# Fitting a nanobody to a CBS domain-containing protein

The site on this CBS domain-containing protein from Streptosporangiales poses a mixed chemical problem. Its strands carry aliphatic side chains, its loops offer backbone groups, and its helices set charges beside aromatic rings. A binder has to cover the nonpolar surface while compensating any polar group it takes out of water.

Target sequence: MMRITVHDVMTKLVVAVGQDMPFKEVARVLVTHGISAVPVVDAAGRVVGVVSEGDLMRKEEFREQYHGESYRPSLRARLRRKVTMQDEDGGAKAAADTAAGLMTAPAVTVAPHASTVRAARMMDEYGVKRLIVVDEEGRLEGVVSRRDLLRAYLRDDEETRRLVVAGIPAQDRWNDRDGILVEVHDGIVTLSGYTDRRSQAQAAVHAAENLDGVVDVREDLLWRRDDVFELPFLDRP

Starting nanobody: QLQLVESGGGLVQAGGSMRLSCAASRNIQMSALGWHRQAPGKQRELVANIMGLPTDRADSVKGRFTISRDNTKNTVYLQMNSLKVEDTAVYYCAASNHWGDSTYWGQGTQVTVSS

Modelled complex:
Amino acid sequence: MMRITVHDVMTKLVVAVGQDMPFKEVARVLVTHGISAVPVVDAAGRVVGVVSEGDLMRKEEFREQYHGESYRPSLRARLRRKVTMQDEDGGAKAAADTAAGLMTAPAVTVAPHASTVRAARMMDEYGVKRLIVVDEEGRLEGVVSRRDLLRAYLRDDEETRRLVVAGIPAQDRWNDRDGILVEVHDGIVTLSGYTDRRSQAQAAVHAAENLDGVVDVREDLLWRRDDVFELPFLDRP
Amino acid sequence: QLQLVESGGGLVQAGGSMRLSCAASRNIQMSALGWHRQAPGKQRELVANIMGLPTDRADSVKGRFTISRDNTKNTVYLQMNSLKVEDTAVYYCAASNHWGDSTYWGQGTQVTVSS
């Protein structure tokens, strides 16, 4: 396996809420877990949306503006007040406002076998910093963030060296003094030695450059034959 | 990066109607969308809010305003009816992703309601 997948770097232990969970309990989950947003699932565990602090604040702000309150404490303070006050008639109103009614839907999701490159592209496309990871049936498996994707670039140097070597044909590897020697230090790949043809040296450099987690590639390769000019010699051994 | 461009503002007589549009540079289907306004000397306030598909979950402060969207055009609308002089303000479109970690704003469009 040459590439790291979303499954390899995702957060697997994810707090989620059911779609029927009342407003007050959703707010409690966010506050008690210290998180700003939470996936919403149906009875089968399928992801149907996300409820954020922003969703709750917009709902609460409409209620306060409509009722004409003159004082507006911070949004987080208002959420804390709602969570700690359990003796009012909020139960009936909270039942009318559930996670399904509060959430932003649909959620941006990704398969666990997707590459980290694909996940990063999806984050850019949809303007999100996280993706919900779902199985083929849409069930929650995890969440992957931009920070999680950086793990593809933090693999240790020995693992990086092994992956680079695996991408180079066996006859081109350093195995006495006539092949390619691969060294890796802090994500910097150094390729030295000899190839039979220049195109093989270029391919080795390209393979290393395209590997997730490589910071830089330094080439110190020599070739016995220069075949890059497109016109092959007719009498080849 | 998401860009939002408002249009449809202008001068209208009290009691009239106006429809504002907000064009997005990319897909807004999975966004929480809203309209805010700022009257002279006042703080910006939330006017209407709509939360993603598939549900039509829209809130409006004044009951005279209706927010909607057309995902095929990446456009959000604010229908304003029975306009009053106190509705005079600069109206801003806003979009937040479903995680709530990024909010994008338009440049605003002026609405002026004459008596």

All structures and binding effects here come from computation, not measurement. Residues are numbered sequentially along each chain, without an antibody numbering scheme. Each design is made from the best one so far, the incumbent, and compared with it.

## R26D

With R26D in CDR1, the nanobody is expected to be a weaker binder. Arg26 only grazes the target's Glu125, Tyr126 and Gly127, and the aspartate variant has no reliable pose. Reversing the charge beside Glu125 plausibly turns attraction into repulsion.

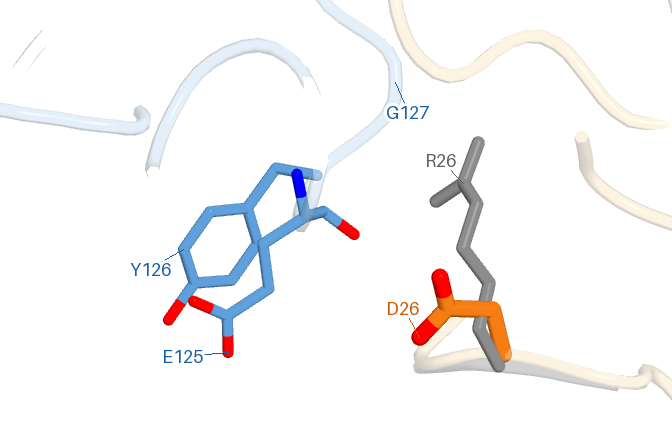
R26D laid onto the incumbent's pose, with the old side chain in gray, the new one in orange and target Glu125, Tyr126 and Gly127 in blue. Each close-up shows one of several predicted models, with close polar atoms joined by dashes; the discussion ignores those that don't recur across predictions.

## Q29W

Q29W, also in CDR1, comes out about level in the prediction. Gln29 brushes the target's Ala105 and Pro106, and tryptophan adds only a glancing contact with Tyr126. Elsewhere, framework Val61 picks up target Gln65. The large ring apparently buries too little to matter, and Gln29 stays.

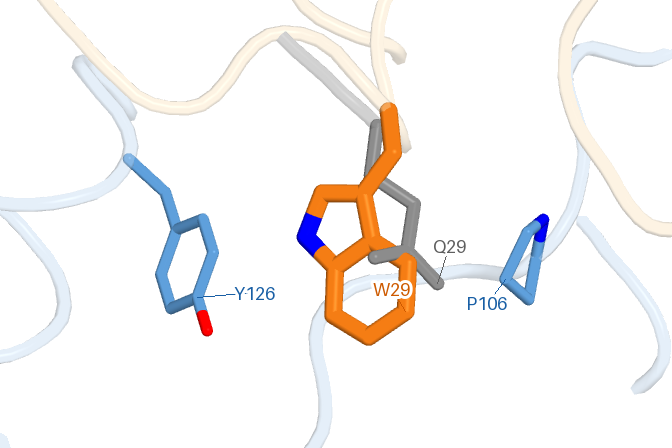
Q29W beside target Pro106 and Tyr126.

## W99E

The CDR3 change W99E falls behind in the prediction. Trp99 nestles among the target's Ala37, Val50, Val128, Arg130, Ile132 and Val143, and hydrogen-bonds to the Arg130 backbone. The glutamate variant cannot be placed with confidence. A carboxylate is costly to bury in such a greasy pocket, and it has no donor to replace the indole NH.

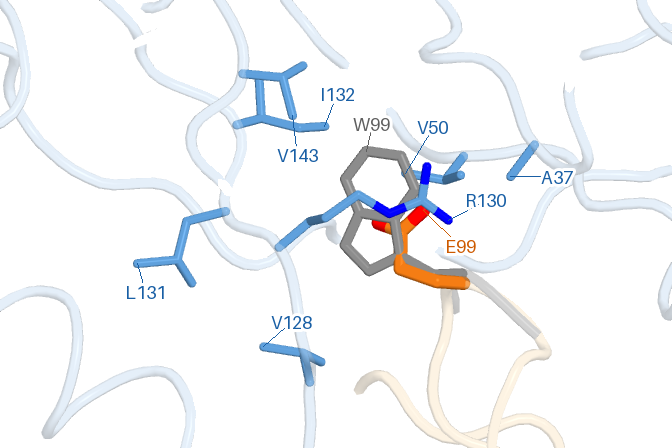
W99E laid onto the incumbent's pose, among target Ala37, Val50, Val128, Arg130, Ile132 and Val143.

## G52M

G52M in CDR2 is expected to give a weaker binder. Gly52 lies lightly against the target's Thr104 and Ala105, and no dependable pose emerges with methionine. There may be too little room for a long side chain, or the loop may rely on glycine's backbone freedom.

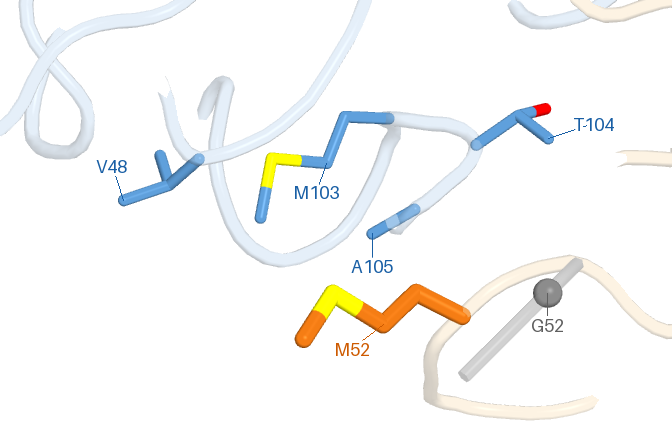
G52M laid onto the incumbent's pose, near target Met103, Thr104 and Ala105.

## G52F and R57F

Together, G52F and R57F in CDR2 come out behind in the prediction. The design puts a ring where glycine skimmed target Thr104 and Ala105, and removes the arginine that hydrogen-bonds to the target's Met103 backbone. Its pose is uncertain, and either change could be responsible.

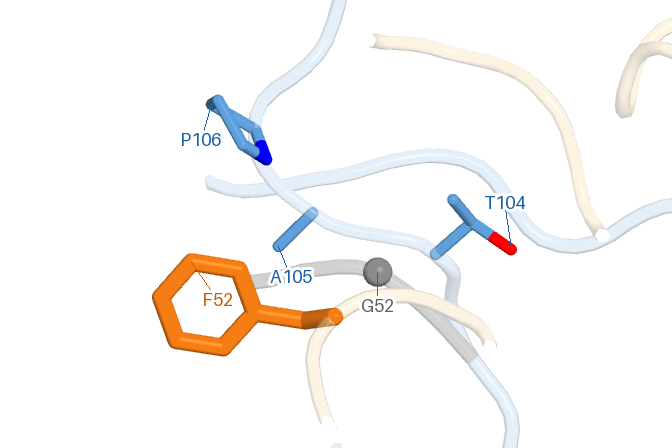
G52F beside target Thr104, Ala105 and Pro106.

## N49E

The design carrying N49E in CDR2 is expected to be a weaker binder. Asn49 hydrogen-bonds to target Arg58 and rests against both Arg58 and Phe62. A salt bridge might seem available, but the glutamate variant settles into no trustworthy pose. Perhaps desolvating a charge beside Phe62 costs more than the arginine repays.

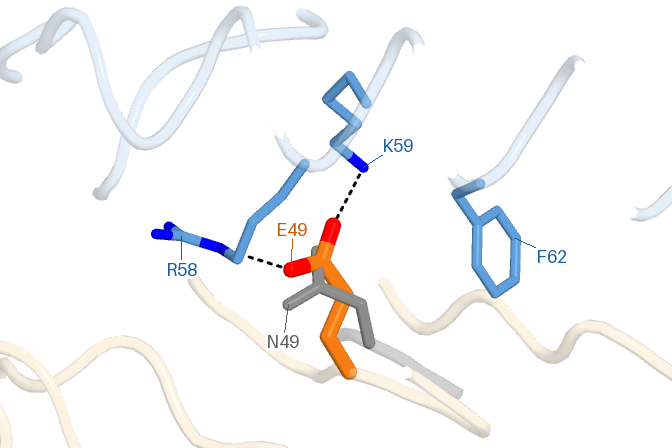
N49E near target Arg58, Lys59 and Phe62.

## M30Y

M30Y in CDR1 comes out ahead in the prediction and becomes the incumbent. Met30 lies on the target's Pro106, Val108 and Tyr126, and tyrosine keeps those contacts while adding Ala107. Aromatic rings sit well against proline, and the broader, stiffer side chain probably covers this patch more fully.

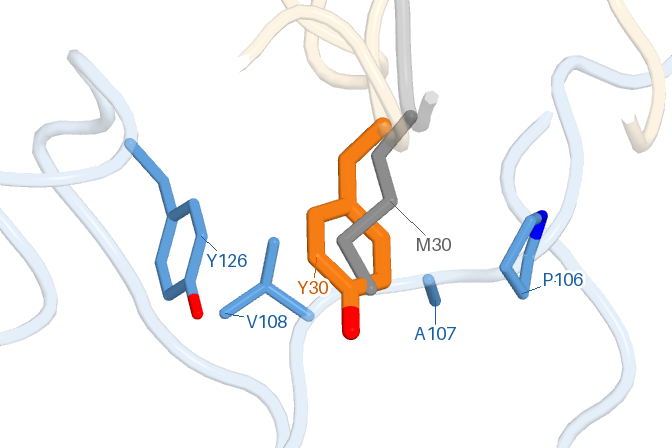
M30Y against target Pro106, Ala107, Val108 and Tyr126.

## G100D

Adding G100D in CDR3 to the Tyr30 design is expected to make a much weaker binder. Gly100 has only a faint contact with target Ser52, and the aspartate variant has no reliable pose. That contact hardly explains the loss. A charged side chain here may disturb the turn that seats the neighboring Trp99.

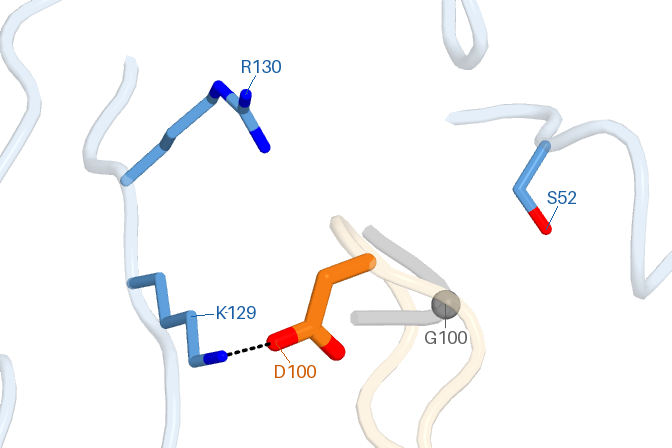
G100D near target Ser52, Lys129 and Arg130.

## R26P

R26P leaves the design far behind in the prediction. In the incumbent, Arg26 skirts the target from Asp124 to Gly127, whereas the proline variant cannot be placed confidently. Like aspartate, proline removes a positive charge from beside this acidic stretch, and it may also distort CDR1.

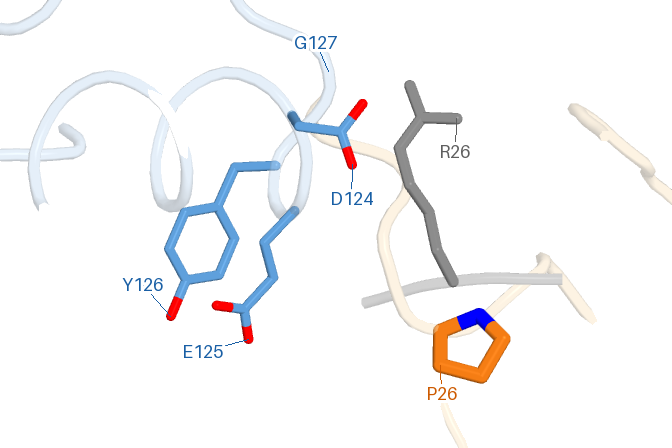
R26P laid onto the incumbent's pose, beside target Asp124, Glu125, Tyr126 and Gly127.

## M51S

With M51S in CDR2, the nanobody is expected to be a stronger binder, and the change is carried forward. The incumbent's Met51 makes only loose contacts, with target Asp55, Arg58, Lys59 and the stretch from Gly101 to Ala105. Ser51 hydrogen-bonds to the target's Met103 backbone, sits against Thr104 and pairs backbone to backbone with Ala105. The binder's Arg26 also gains a hydrogen bond to the backbone of target Asp124. The smaller residue seems to let CDR2 settle against the target loop, trading vague contacts for directional ones.

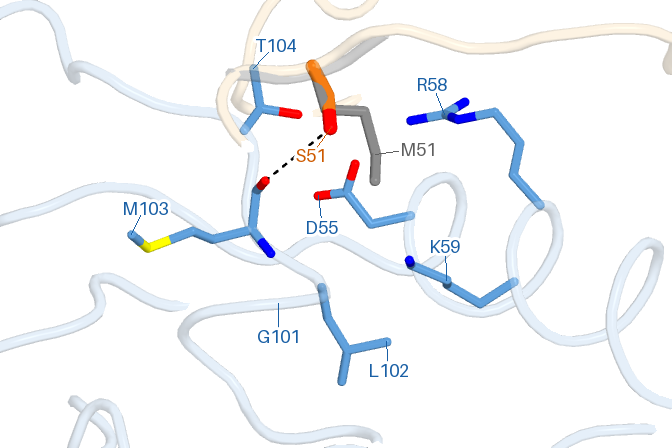
M51S with target Asp55, Arg58, Lys59 and Gly101 through Thr104.

## H98A

H98A in CDR3 comes out behind in the prediction. His98 contacts the target's Val50, Thr104 and Ala107 and hydrogen-bonds to the Val108 backbone. Alanine still reaches Val50 and Thr104 but loses the rest, which suggests that the imidazole's reach and polarity both contribute.

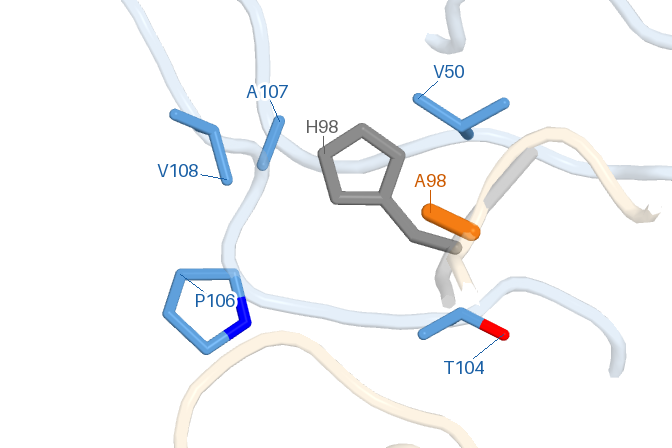
H98A among target Val50, Thr104, Ala107 and Val108.

## A32L

A32L in CDR1 is expected to yield a much weaker binder. Ala32 sits at the edge of contact with target Asp55, Arg58 and Thr104. Leucine does pack against Arg58, but the binder's Ser51 loses its hydrogen bonds to target Met103 and Ala105. The binder's Gly52 now pairs with Ala105, and its Val61 meets target Phe62 and Gln65, evidently without making up the difference. The extra bulk probably pushes CDR2 out of register.

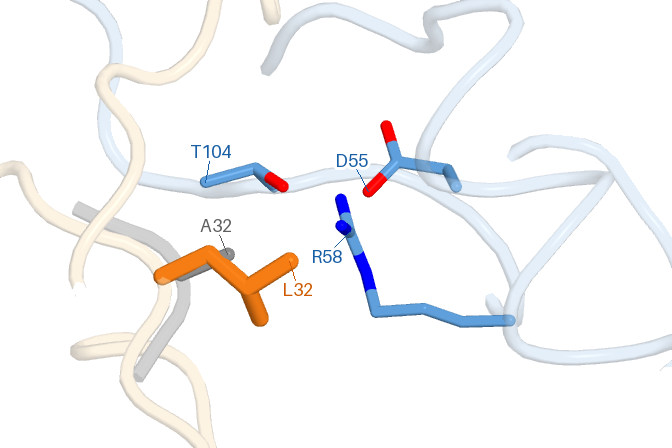
A32L near target Asp55, Arg58 and Thr104.

## R26H and Y30I

The CDR1 pair R26H and Y30I lands far behind in the prediction. It replaces both the arginine bonded to the target's Asp124 backbone and the ring covering Pro106, Ala107, Val108 and Tyr126, and no convincing pose results. Histidine is shorter than arginine and mostly neutral, while isoleucine lacks a flat face, but their effects cannot be separated.

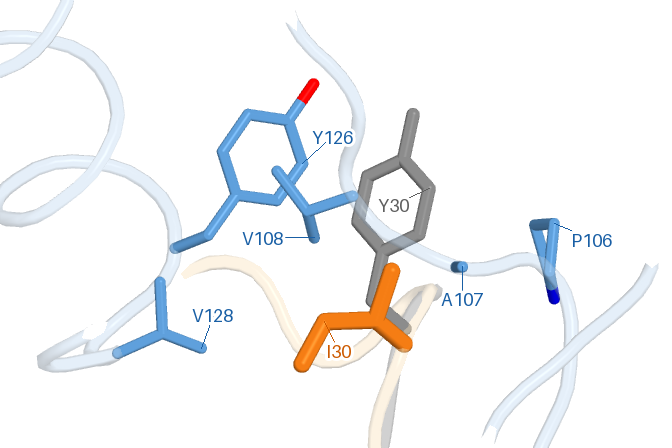
Y30I beside target Pro106, Ala107, Val108 and Tyr126.

## W99Y

A much weaker binder is expected from W99Y. Trp99 still occupies the target pocket around Val50, Ile132 and Val143, and the tyrosine variant has no dependable pose. Aromaticity alone appears insufficient: a phenol probably cannot both fill the indole's space and reproduce its hydrogen bond to the target's Arg130 backbone.

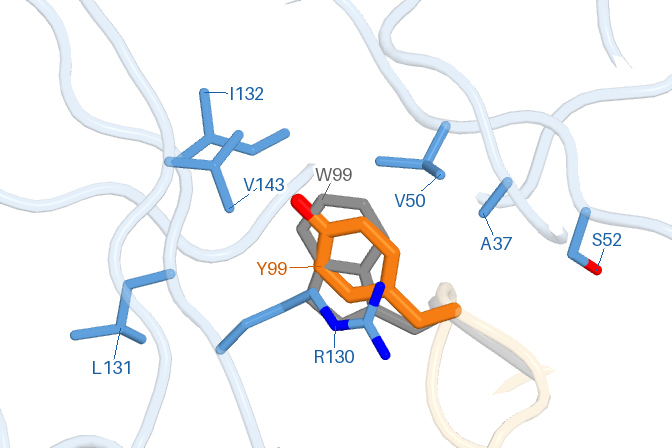
W99Y among target Ala37, Val50, Arg130, Ile132 and Val143.

## N49W and P54T

N49W and P54T, both in CDR2, come out ahead in the prediction, and both enter the incumbent. Trp49 gives up asparagine's hydrogen bond to target Arg58 but still lies against Arg58 and Phe62, where an indole could offer cation–π and aromatic interactions. Pro54 has no steady contact, whereas Thr54 brushes target Ala100 and Gly101. The binder's Ser51 loses its backbone pairing with target Ala105, so that bond seems dispensable. The ring is a tempting explanation, but removing proline may also relax the loop, and neither change is tested alone.

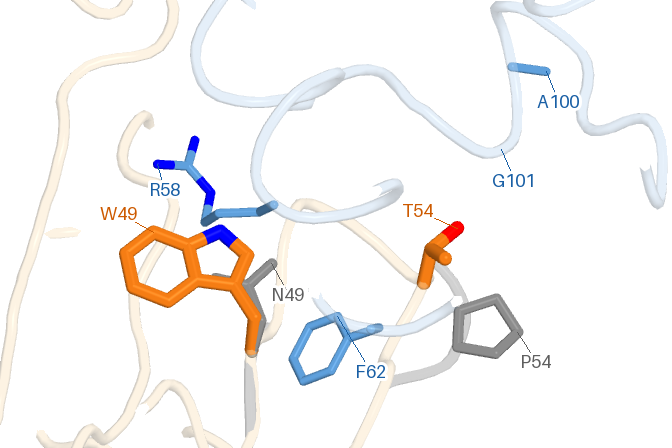
N49W and P54T with target Arg58, Phe62, Ala100 and Gly101.

## W49Q and G52A

Combining W49Q with G52A is expected to give a much weaker binder. Gln49 keeps contact with target Arg58 and Phe62 and restores a hydrogen bond to Arg58. Where glycine only grazed target Ala105, Ala52 packs against Met103 and Ala105 and makes a backbone hydrogen bond with Met103. The binder's Leu53 and Asp56 also gain contacts, with target Ala100 and Lys59 respectively.

Against this, the binder's Ser51 loses its hold on target Met103 and Thr104, and its Ala58 leaves target Phe62. The missing indole, a shifted CDR2 or both may outweigh the new contacts.

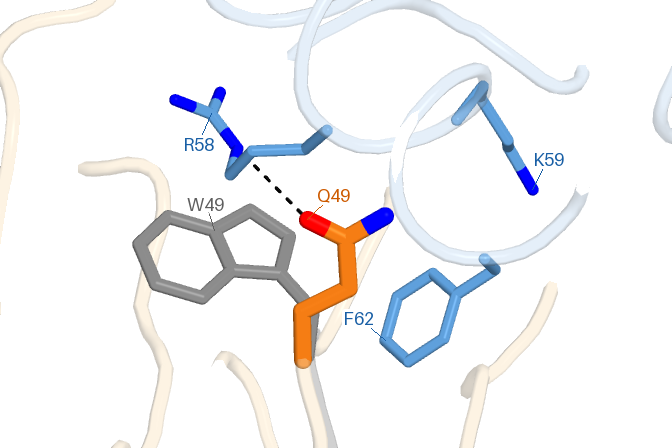
W49Q beside target Arg58, Lys59 and Phe62.

## M30Y, N49W, M51S and P54T together

The best design carries M30Y, N49W, M51S and P54T. It is expected to be a much stronger binder than the starting nanobody, and its interface is modelled with confidence.

Final sequence: QLQLVESGGGLVQAGGSMRLSCAASRNIQYSALGWHRQAPGKQRELVAWISGLTTDRADSVKGRFTISRDNTKNTVYLQMNSLKVEDTAVYYCAASNHWGDSTYWGQGTQVTVSS

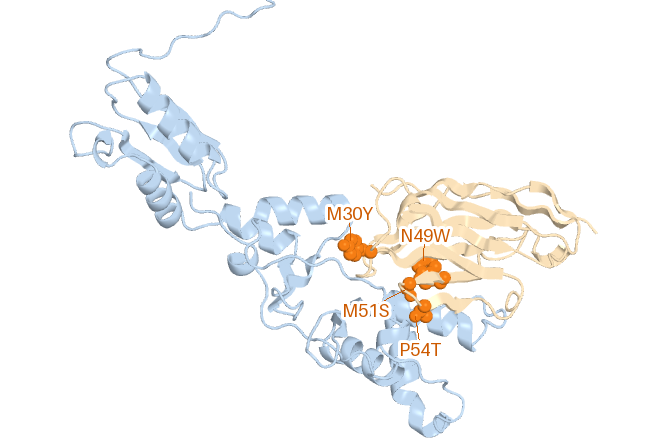
The whole complex, with the target in pale blue, the binder in pale orange and the side chains changed from the start as orange spheres.

For this target, the predictions favor a binder that combines close nonpolar packing with hydrogen bonds to the target's backbone. In CDR3, that means Trp99 in the aliphatic pocket, bonded to target Arg130, with His98 reaching target Val108 and glycine at position 100. The binder's Asn97 bonds to the backbone of target Gly127, though no design tests it.

In CDR1, they favor tyrosine at position 30 over the target's Pro106 patch, arginine at 26 beside target Asp124 and Glu125, and a small residue at 32. In CDR2, they favor serine at 51 against target Met103 and Thr104, glycine at 52, and tryptophan at 49 together with threonine at 54. Trp49 faces the target helix bearing Arg58 and Phe62, supported by the binder's Leu46 and Ala58 and by a salt bridge from its Asp56 to target Lys59.

The predictions disfavor acidic residues at binder positions 26, 49, 99 and 100, proline at 26, smaller side chains at 98 and 99, and added bulk at 32 and 52. A new contact is worth having only if the rest of the interface can accommodate it.